# An antibody interface on a chemoreceptor zinc-binding domain

The antibody Fv examined here covers a largely helical surface of a chemoreceptor zinc-binding domain-containing protein from Thiotrichales. On this surface, acidic side chains lie alongside a hydrophobic patch formed by a tyrosine and an isoleucine, and a neighboring loop contributes a histidine. None of the antibodies was made or assayed; all structures and binding effects are computed.

Target sequence: MKKQAFFLQRINDHVQYLSKIKATLTRGGDFQGTHCQDCALGHWLYGKGAQEIKTLGKDAHQLFEQLIEPHEKFHEASQRALAHFQAGDELAQYRAMTDMHQLSNHLIRMLLALDRSALKHGQLA

Starting antibody: VH: EVQLVQSGAEVKKPGSSVKVSCKASGGSFSDYIYSWVRQAPGQGLEWMGGINLLRDKTNYAQKFQGRVTITADESTSTAYMELSSLRSEDTAVYYCARLESPSLYFDSWGQGTLVTVSS VL: NFMLTQPHSVSESPGKTVTISCTRSSGSIEYSDLYWYQQRPGSAPTTVIYRFNERPSGVPDRFSGSIDSSSNSASLTISGLKTEDEADYYCQSARYASIVQVFGGGTKLTVL

The two are predicted to dock like this:
């Protein structure tokens, strides 16, 4: 059951990260964001995830490969939003936030698709 | 500590091919990215291509597309680079290097293999 | 497609500070992670900076990296310069999603 909830846990981590970003952009603070390699999803994507996803079939592998670039770009966009906020460049800040939210929605849909693929594999096994 | 040991120097004629090997010792061979970087005499570093064994992906620099083939043999922990249609300007030291994942820096370099292409 | 441009050479005296620049021709310097390598004559390169400003274990803290978004460049700074720092230095851009890697042209550091 823990393996079957893995992608839902990654969505929760992602939502918590978004909450930290939004709090910093509204109330201030010193949160600098996280490099994509340093979050829980990143540790999996850029570590043993490629090997583990092979056991879930071709559809899951394709989703995994498609997740890598949006995840990198999401973290980059979140860090740009924080940097522009600190610099007082509101136009650039809101452009970065738009990118961040579009990438976030894409990531959540892909993680949900991976979760469904993991459940389907377990039912077929 | 990982060590990358490359095959020995080669002298080749124009139009032929060369295949350089890179044997990794220590660590889990299949968990890494292996790149090939060359350096012509007195010149800078030039990326040729790489293989990501975790993702089963290989990619080549556009300059070498069609002439370079990068492969790996997991049973022998060895990566290979083959360059075909050799020319005199292909004379260089060829390095294999392992990229630490996920940081993507070269944490281990082979000793280099001199390939001389003489007409 | 983009290029990374470095000065061909720099020189400085022992004990001083030198900065080597790496300018990206298109797209933001922050689009990809950036790395610095040292190559002494006759040797394979070694990594001195990864992810813009991180040091591998064993690299002295007198090596540091930084970004200047306004000039679209990264910099390697070496303080307390030693004669053993005389080497060629290369910047490199890479992303995990893209397997393609780009090296700068290299900078020869001379310590006089």
């Amino acid at each position: 059951m823990k393996k079957q909830a893995f992608f839902l846990q990654r969505i929760n981590d992602h939502v918590q990260y978004l909450s930290k970003i939004k709090a910093t952009l509204t109330r201030g603070g010193d949160f600098q964001g996280t490099h994509c390699q340093d979050c829980a999803l990143g540790h999996w994507l850029y570590g043993k995830g490629a090997q583990e996803i092979k056991t879930l079939g071709k559809d899951a592998h394709q989703l995994f490969e498609q997740l890598i670039e949006p995840h990198e770009k999401f973290h980059e966009a979140s860090q740009r939003a924080l940097a522009h906020f600190q610099a007082g460049d509101e136009l650039a800040q809101y452009r970065a936030m738009t990118d961040m939210h579009q990438l976030s929605n894409h990531l959540i849909r892909m993680l949900l698709a991976l979760d469904r693929s993991a459940l389907k594999h377990g039912q077929l096994a | 500590e990982v060590q990358l040991v490359q095959s020995g120097a080669e002298v080749k004629k124009p139009g032929s091919s060369v295949k350089v090997s890179c044997k990794a010792s220590g660590g889990s061979f299949s968990d890494y990215i292996y790149s090939w970087v060359r350096q012509a005499p007195g010149q800078g570093l030039e990326w040729m291509g790489g293989i990501n064994l975790l993702r089963d992906k290989t990619n080549y620099a556009q300059k070498f597309q069609g002439r370079v083939t990068i492969t790996a043999d997991e049973s022998t922990s060895t990566a290979y680079m083959e360059l075909s249609s050799l020319r005199s300007e292909d004379t260089a030291v060829y390095y294999c290097a392992r990229l630490e994942s996920p940081s993507l820096y070269f944490d281990s370099w082979g000793q280099g293999t001199l390939v001389t292409v003489s007409s | 497609n983009f290029m990374l441009t470095q000065p061909h050479s720099v020189s400085e005296s022992p004990g001083k500070t030198v900065t080597i620049s790496c300018t990206r021709s298109s797209g933001s310097i922050e689009y990809s992670d950036l790395y610095w390598y040292q190559q002494r004559p006759g040797s394979a390169p070694t990594t001195v900076i990864y992810r813009f400003n991180e040091r591998p274990s064993g690299v002295p803290d007198r090596f540091s990296g930084s970004i200047d978004s306004s000039s679209n460049s990264a910099s390697l700074t070496i303080s307390g310069l030693k004669t053993e720092d005389e080497a060629d230095y290369y910047c490199q851009s890479a992303r995990y999603a893209s397997i393609v890697q780009v090296f700068g042209g290299g900078t020869k550091l001379t310590v006089l």

The prefixes H: and L: mark the antibody's heavy and light chains, and target residues carry no prefix. Numbering is sequential along each chain. Every variant derives from the parent, meaning the best design at that point.

## CDR-H3, CDR-L3 and the surrounding salt bridges

The first variant changes H:Ser101 to Thr and L:Ala97 to Ser, and is favored by the calculation. L:Ser97 keeps the alanine's backbone hydrogen bond to Glu72 and its contact with Glu69, while trading contact with Ile68 for a side-chain hydrogen bond to Glu72. H:Thr101 only grazes Tyr46, whose backbone the serine bonded. The new pairing of hydroxyl and carboxylate may explain the gain, although neither substitution is isolated. Both are carried forward.

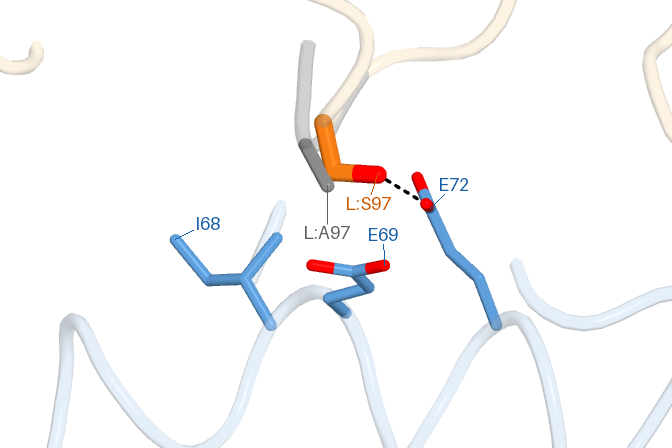
L:Ala97 to Ser, with the old side chain in gray, the new one in orange, and target residues Ile68, Glu69 and Glu72 in blue. Each close-up shows one of several predicted models, with close polar atoms joined by dashes; the text counts only contacts that most of the models share.

Changing H:Leu104 to Pro and L:Ser97 to Gly is predicted to diminish binding greatly. In the parent, the leucine rests against Gln37 and the serine bonds to Glu72. The variant yields no reliable model of the complex, but glycine removes the hydroxyl and proline restricts the backbone, so either loop could be disturbed.

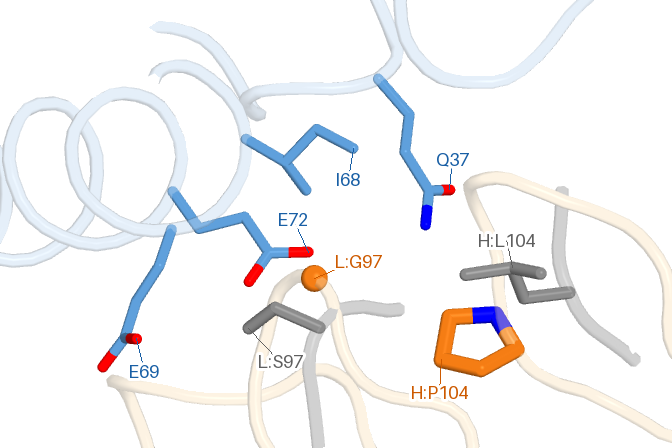
L:Ser97 to Gly and H:Leu104 to Pro, overlaid on the parent's pose near Gln37, Ile68, Glu69 and Glu72.

The pairing of H:Arg55 to Tyr with H:Leu104 to Ile is strongly disfavored by the calculation. H:Arg55 forms a salt bridge with Glu65 and lies against Ile68, and tyrosine cannot supply its charge. Isoleucine may also fit differently beside Gln37, although the variant's placement is too uncertain to tell.

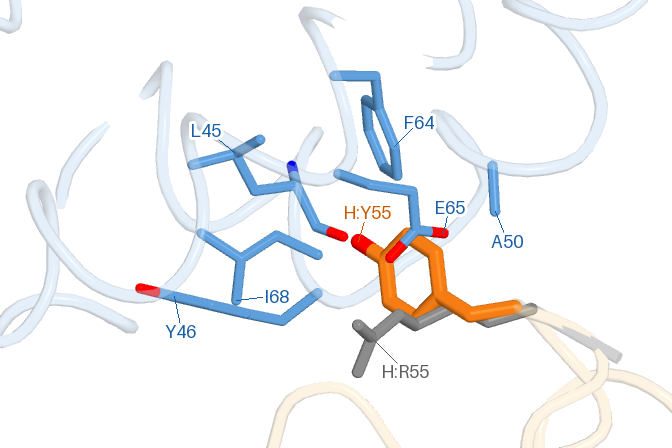
H:Arg55 to Tyr, superimposed on the parent's pose near Tyr46, Glu65 and Ile68.

With L:Arg95 to Asn and L:Ser97 to Arg, predicted binding falls sharply. Both original side chains engage Glu72, by a salt bridge and a hydrogen bond respectively, and no dependable complex emerges without them. The loop's net charge is unchanged, which suggests that the position of the charge, or the room available for it, matters.

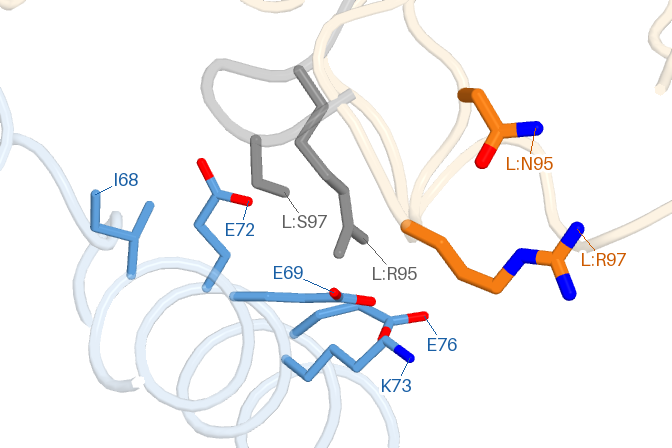
L:Ser97 to Arg and L:Arg95 to Asn, placed on the parent's pose beside Glu69, Glu72 and Glu76.

## The edge around Gln37 and Asp38

Substituting H:Leu104 to Thr and L:Arg51 to Gln is heavily disfavored by the calculation. The parent's L:Arg51 leans on His35 and pairs with Asp38, while H:Leu104 meets Gln37. Losing a positive charge and some hydrophobic surface at this edge is a plausible cause, but the variant's own contacts cannot be assigned.

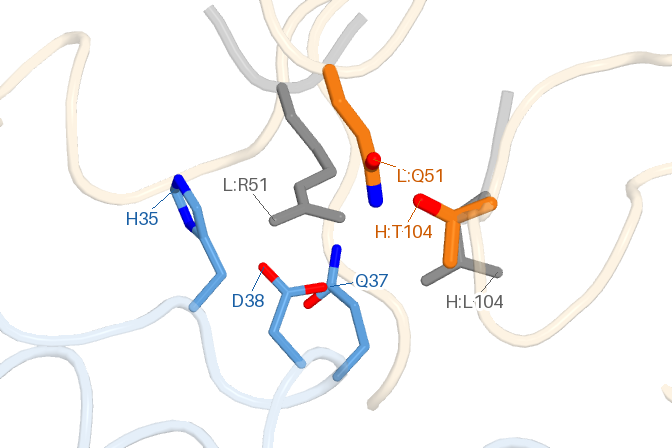
L:Arg51 to Gln and H:Leu104 to Thr, with His35, Gln37 and Asp38.

A variant carrying H:Ser28 to Thr and H:Pro102 to Lys leaves predicted binding essentially unchanged. Neither residue at H:28 engages the target steadily. The lysine gives up the proline's backbone hydrogen bond to Gln37 and its contact with Tyr46, and merely brushes Gln37. In possible compensation, H:Thr101 bonds to the Tyr46 backbone and H:Lys57 settles against Glu65. The parent is retained.

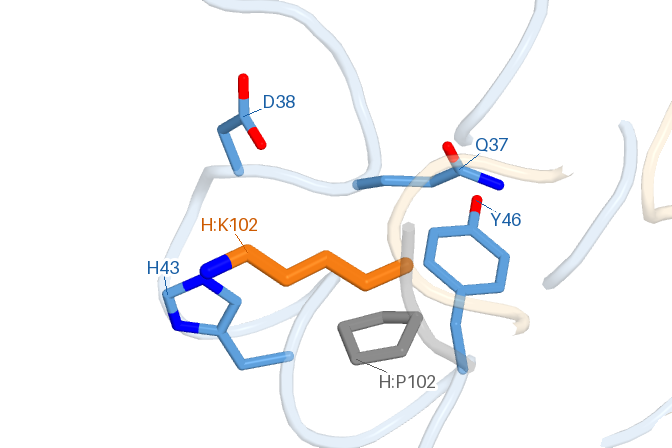
H:Pro102 to Lys, with Gln37, Asp38, His43 and Tyr46.

The next variant combines H:Leu53 to Pro, H:Leu54 to Ile, H:Pro102 to Arg and H:Phe106 to Thr, and is predicted to boost binding. H:Arg102 preserves the proline's contacts and adds a salt bridge with Asp38, contact with His43, and hydrogen bonds to the backbones of Gln37 and Tyr46. Whereas H:Leu54 touched Gly47, H:Ile54 lies along Ala50, Gln51 and Lys54, bonding to the last through its backbone. H:Pro53 makes only marginal contact with Lys54, and H:106 has no steady contact before or after. The gain could come from either heavy-chain loop, and all four substitutions enter the parent.

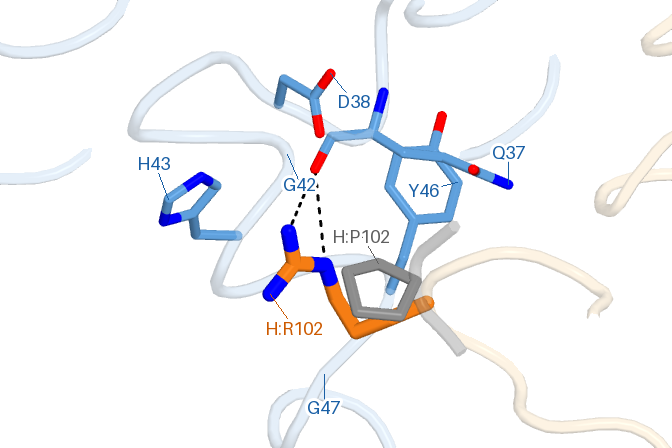
H:Pro102 to Arg, with Gln37, Asp38, His43, Tyr46 and Gly47.

Together, H:Glu100 to Pro, L:Asp33 to Ser, L:Ala94 to Phe and L:Gln101 to Glu are predicted to diminish binding severely. Of the original residues, only L:Asp33 holds a steady contact, a hydrogen bond to His35. Serine may be too short to keep it, or the other substitutions may distort the loops; no trustworthy structure distinguishes these possibilities.

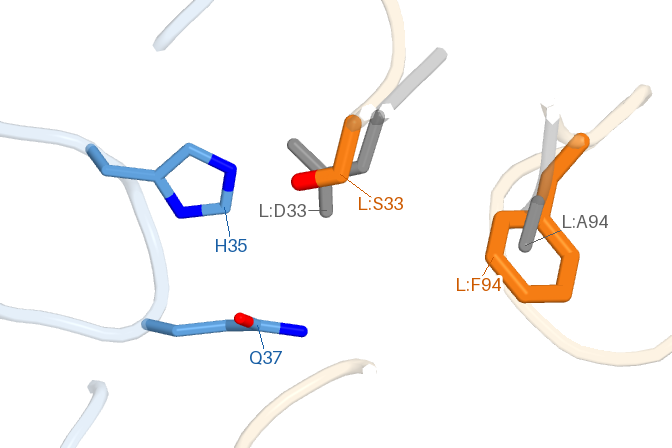
L:Asp33 to Ser and L:Ala94 to Phe, overlaid on the parent's pose near His35 and Gln37.

## The acidic helix and the Tyr46 patch

Changing H:Arg55 to Lys and L:Arg95 to Asn is strongly disfavored by the calculation. In this parent, H:Arg55 pairs with Glu65, and L:Arg95 with Glu72 and Glu76. Lysine keeps the charge but has less reach, and asparagine is both short and neutral. The variant cannot be placed reliably, perhaps because its hold on the acidic helix is altered in both places.

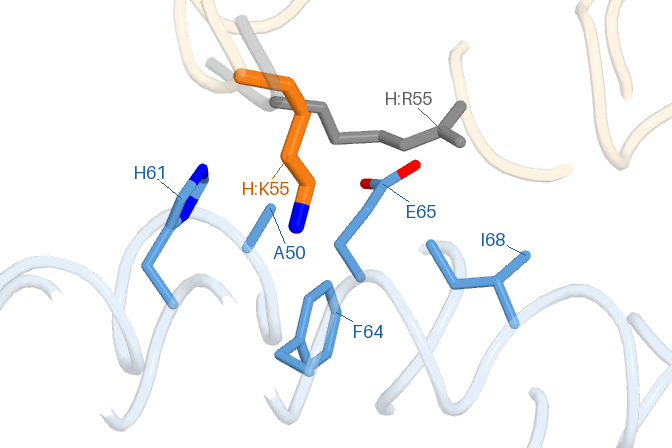
H:Arg55 to Lys, superimposed on the parent's pose near His61, Phe64, Glu65 and Ile68.

The combination of H:Thr101 to Ser, H:Ser103 to Asp, H:Leu104 to Phe and L:Ser97 to Gly brings a large drop in predicted binding. The parent's H:Thr101 bonds to the Tyr46 backbone, as serine did at the start, while H:Ser103 and H:Leu104 skim Gln37. With no credible complex to inspect, possible causes include the lost hydroxyl at Glu72 and the added bulk and negative charge near Gln37.

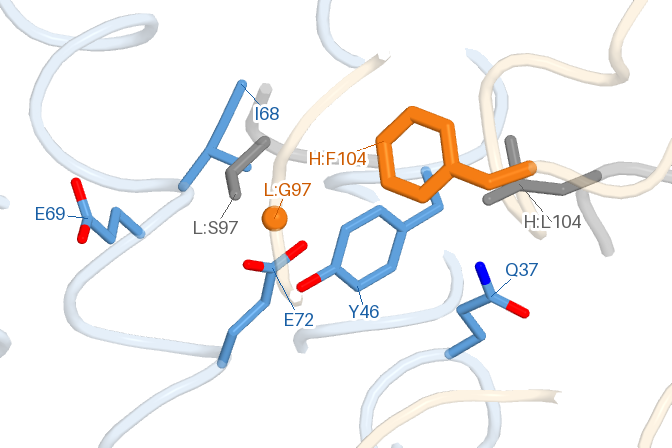
L:Ser97 to Gly and H:Leu104 to Phe, placed on the parent's pose with Gln37, Tyr46 and Glu72.

When H:Arg55 to Met accompanies H:Thr101 to Trp, the calculation strongly disfavors the result. Methionine lies against Glu65 and Ile68 but cannot form the salt bridge. Tryptophan contacts Tyr46 and Ile68, bonding to the backbone of Leu45 instead of Tyr46. Meanwhile, H:Ile54 loses its contacts with Ala50 and Gln51 and its hydrogen bond to Lys54. New light-chain contacts with Cys36, Gln37 and Arg80 apparently do not offset these losses.

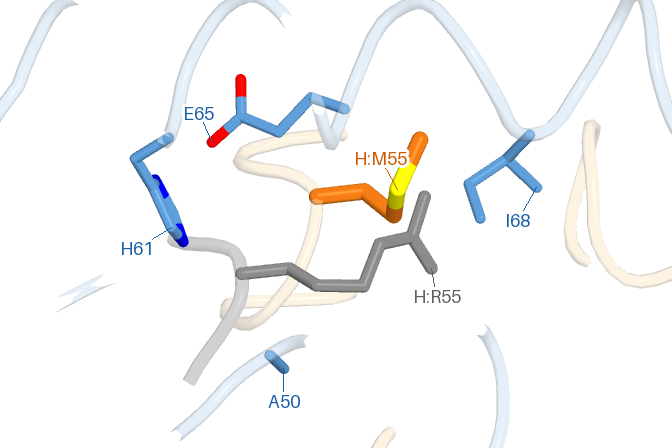
H:Arg55 to Met, with Ala50, His61, Glu65 and Ile68.

Substituting H:Asp31 to Leu and L:Tyr96 to Arg is predicted to diminish binding. The leucine meets Gln51 more fully than the aspartate did. L:Arg96 retains the Tyr46 contact and the backbone bond to Glu72, and adds a hydrogen bond to Gln37, but leaves Ile68. L:Arg51 also loses contact with His35. An aromatic ring may suit the patch formed by Tyr46 and Ile68 better than a flexible, charged chain.

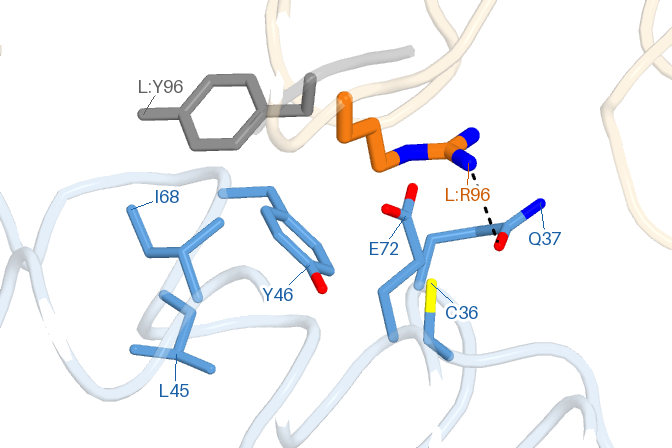
L:Tyr96 to Arg, with Gln37, Tyr46, Ile68 and Glu72.

A variant with H:Arg55 to Glu and H:Thr101 to His is disfavored by a wide computed margin. It replaces the partners of Glu65 and the Tyr46 backbone, and no convincing binding arrangement is found. Repulsion between the new glutamate and Glu65 is a reasonable inference, though the larger histidine may contribute.

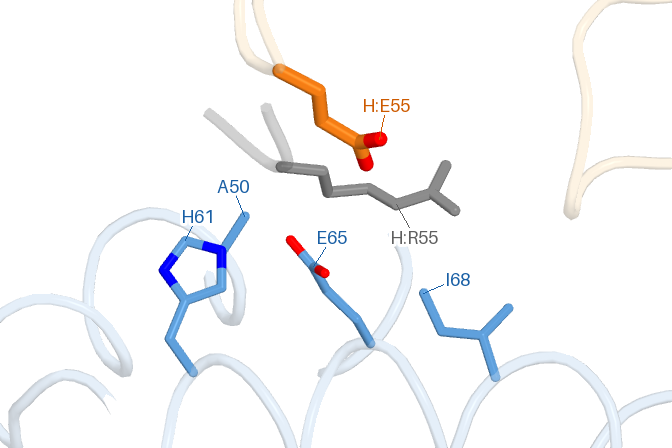
H:Arg55 to Glu, with Ala50, His61, Glu65 and Ile68.

## CDR-H3 and its light-chain neighbors

Changing H:Arg102 to Ile and L:Ser97 to Ala is about neutral in the calculation. Isoleucine replaces the arginine's polar bonds with nonpolar contact against His43, Tyr46 and Gly47. Alanine loses the side-chain bond to Glu72 but keeps the backbone bond and regains Ile68. The lost polar interactions therefore seem replaceable, although the variant is not adopted.

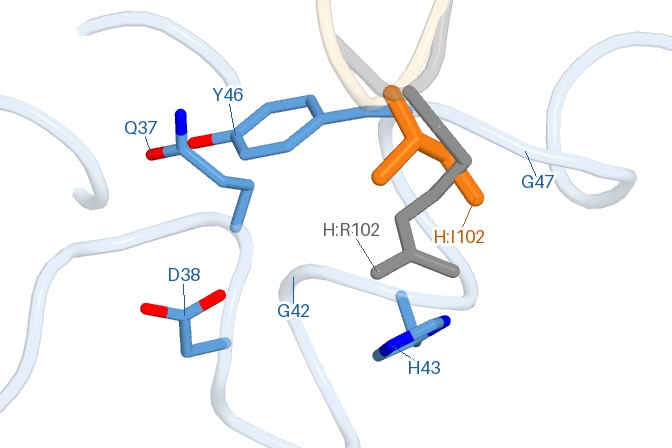
H:Arg102 to Ile, with Gln37, Asp38, His43, Tyr46 and Gly47.

With H:Arg102 to Thr and L:Arg51 to His, binding is predicted to diminish. Threonine keeps the backbone bond with Tyr46 and touches Gly47, while histidine hydrogen-bonds to Gln37 and Asp38 but leaves His35. Neither arginine's salt bridge to Asp38 survives, and H:Asp56 also loses its bridge to Lys54. Since the preceding variant tolerates losing H:Arg102, the cost may lie in losing L:Arg51 as well.

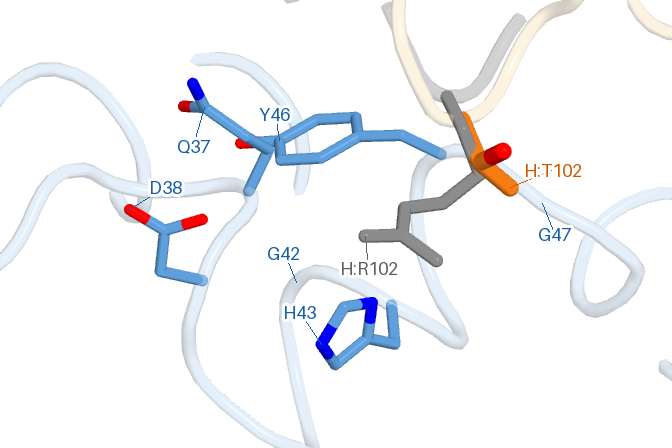
H:Arg102 to Thr, with Gln37, Asp38, His43, Tyr46 and Gly47.

## The helix from Glu65 to Glu76

Pairing H:Arg55 to Asn with L:Ser97 to His is predicted to diminish binding greatly. Asparagine cannot reproduce the salt bridge to Glu65, and histidine may crowd the space that serine occupies beside Glu69 and Glu72. Both explanations rest on the parent's structure, because the variant's is uncertain.

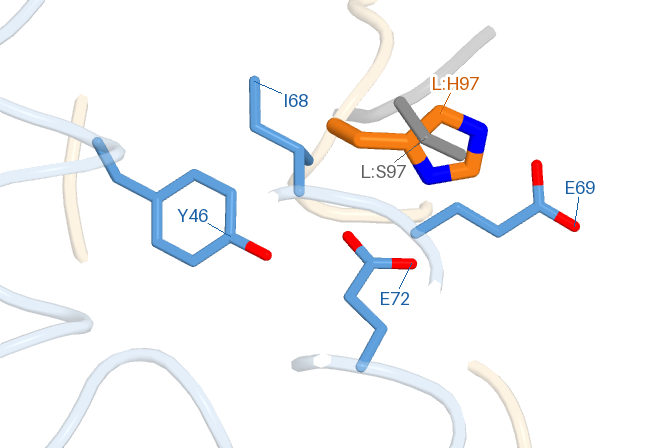
L:Ser97 to His, with Tyr46, Ile68, Glu69 and Glu72.

The substitutions H:Glu100 to Tyr and L:Glu30 to Gly are together favored by the calculation. Neither glutamate contacts the target steadily, nor does the tyrosine, and the glycine only just reaches Glu76. Elsewhere, L:Ser28 gains a hydrogen bond to Glu76, L:Arg95 a salt bridge to Glu69, and L:Tyr96 a hydrogen bond to the Leu45 backbone. H:Arg102 releases Asp38, His43 and the Gln37 backbone. Removing negative charge may ease the approach to this acidic surface, though changes in loop shape could also contribute. Both substitutions are kept.

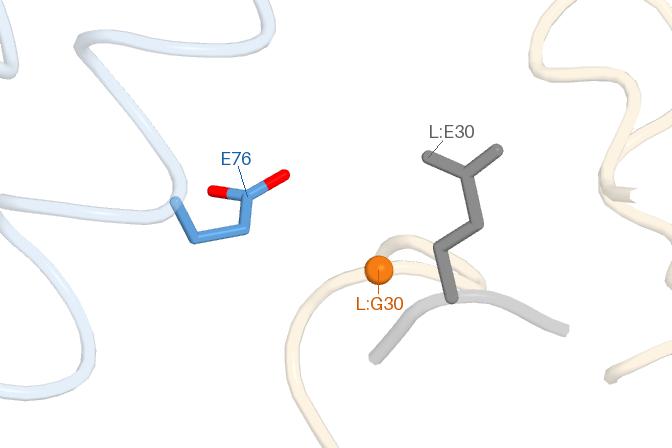
L:Glu30 to Gly, with Glu76.

## What this surface asks of a binder

This last variant is the best overall, and the calculation favors it greatly over the starting antibody. It carries H:Pro53, H:Ile54, H:Tyr100, H:Thr101, H:Arg102, H:Thr106, L:Gly30 and L:Ser97.

Final antibody: VH: EVQLVQSGAEVKKPGSSVKVSCKASGGSFSDYIYSWVRQAPGQGLEWMGGINPIRDKTNYAQKFQGRVTITADESTSTAYMELSSLRSEDTAVYYCARLYTRSLYTDSWGQGTLVTVSS VL: NFMLTQPHSVSESPGKTVTISCTRSSGSIGYSDLYWYQQRPGSAPTTVIYRFNERPSGVPDRFSGSIDSSSNSASLTISGLKTEDEADYYCQSARYSSIVQVFGGGTKLTVL

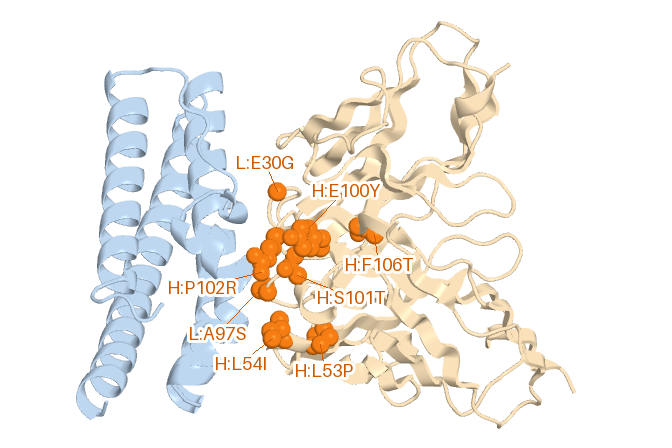
The whole final complex, with the target in pale blue, the antibody in pale orange, and side chains that differ from the start as orange spheres.

Because substitutions always occur in combination, the preferences of individual positions are inferred. The predictions most consistently favor arginines facing the target's carboxylates: H:Arg55 at Glu65, L:Arg51 at Asp38, and L:Arg95 at Glu69 and Glu72. Every variant replacing one of them is disfavored.

Alongside these charges, the predictions favor an aromatic residue at L:96 across Tyr46 and Ile68, and a small serine or alanine at L:97 whose backbone bonds to Glu72. The favored design also has a small hydroxyl side chain at H:101 for the Tyr46 backbone, isoleucine at H:54 against Ala50 and Gln51, leucine at H:104 against Gln37 and Tyr46, and aspartate at L:33 for His35. Position H:102 appears more permissive.

The predictions argue against trading the three key arginines for neutral or acidic residues, placing bulky side chains at H:101 or L:97, using glycine at L:97, or replacing H:Leu104. They lean instead toward removing acidic side chains that have no partner on the target.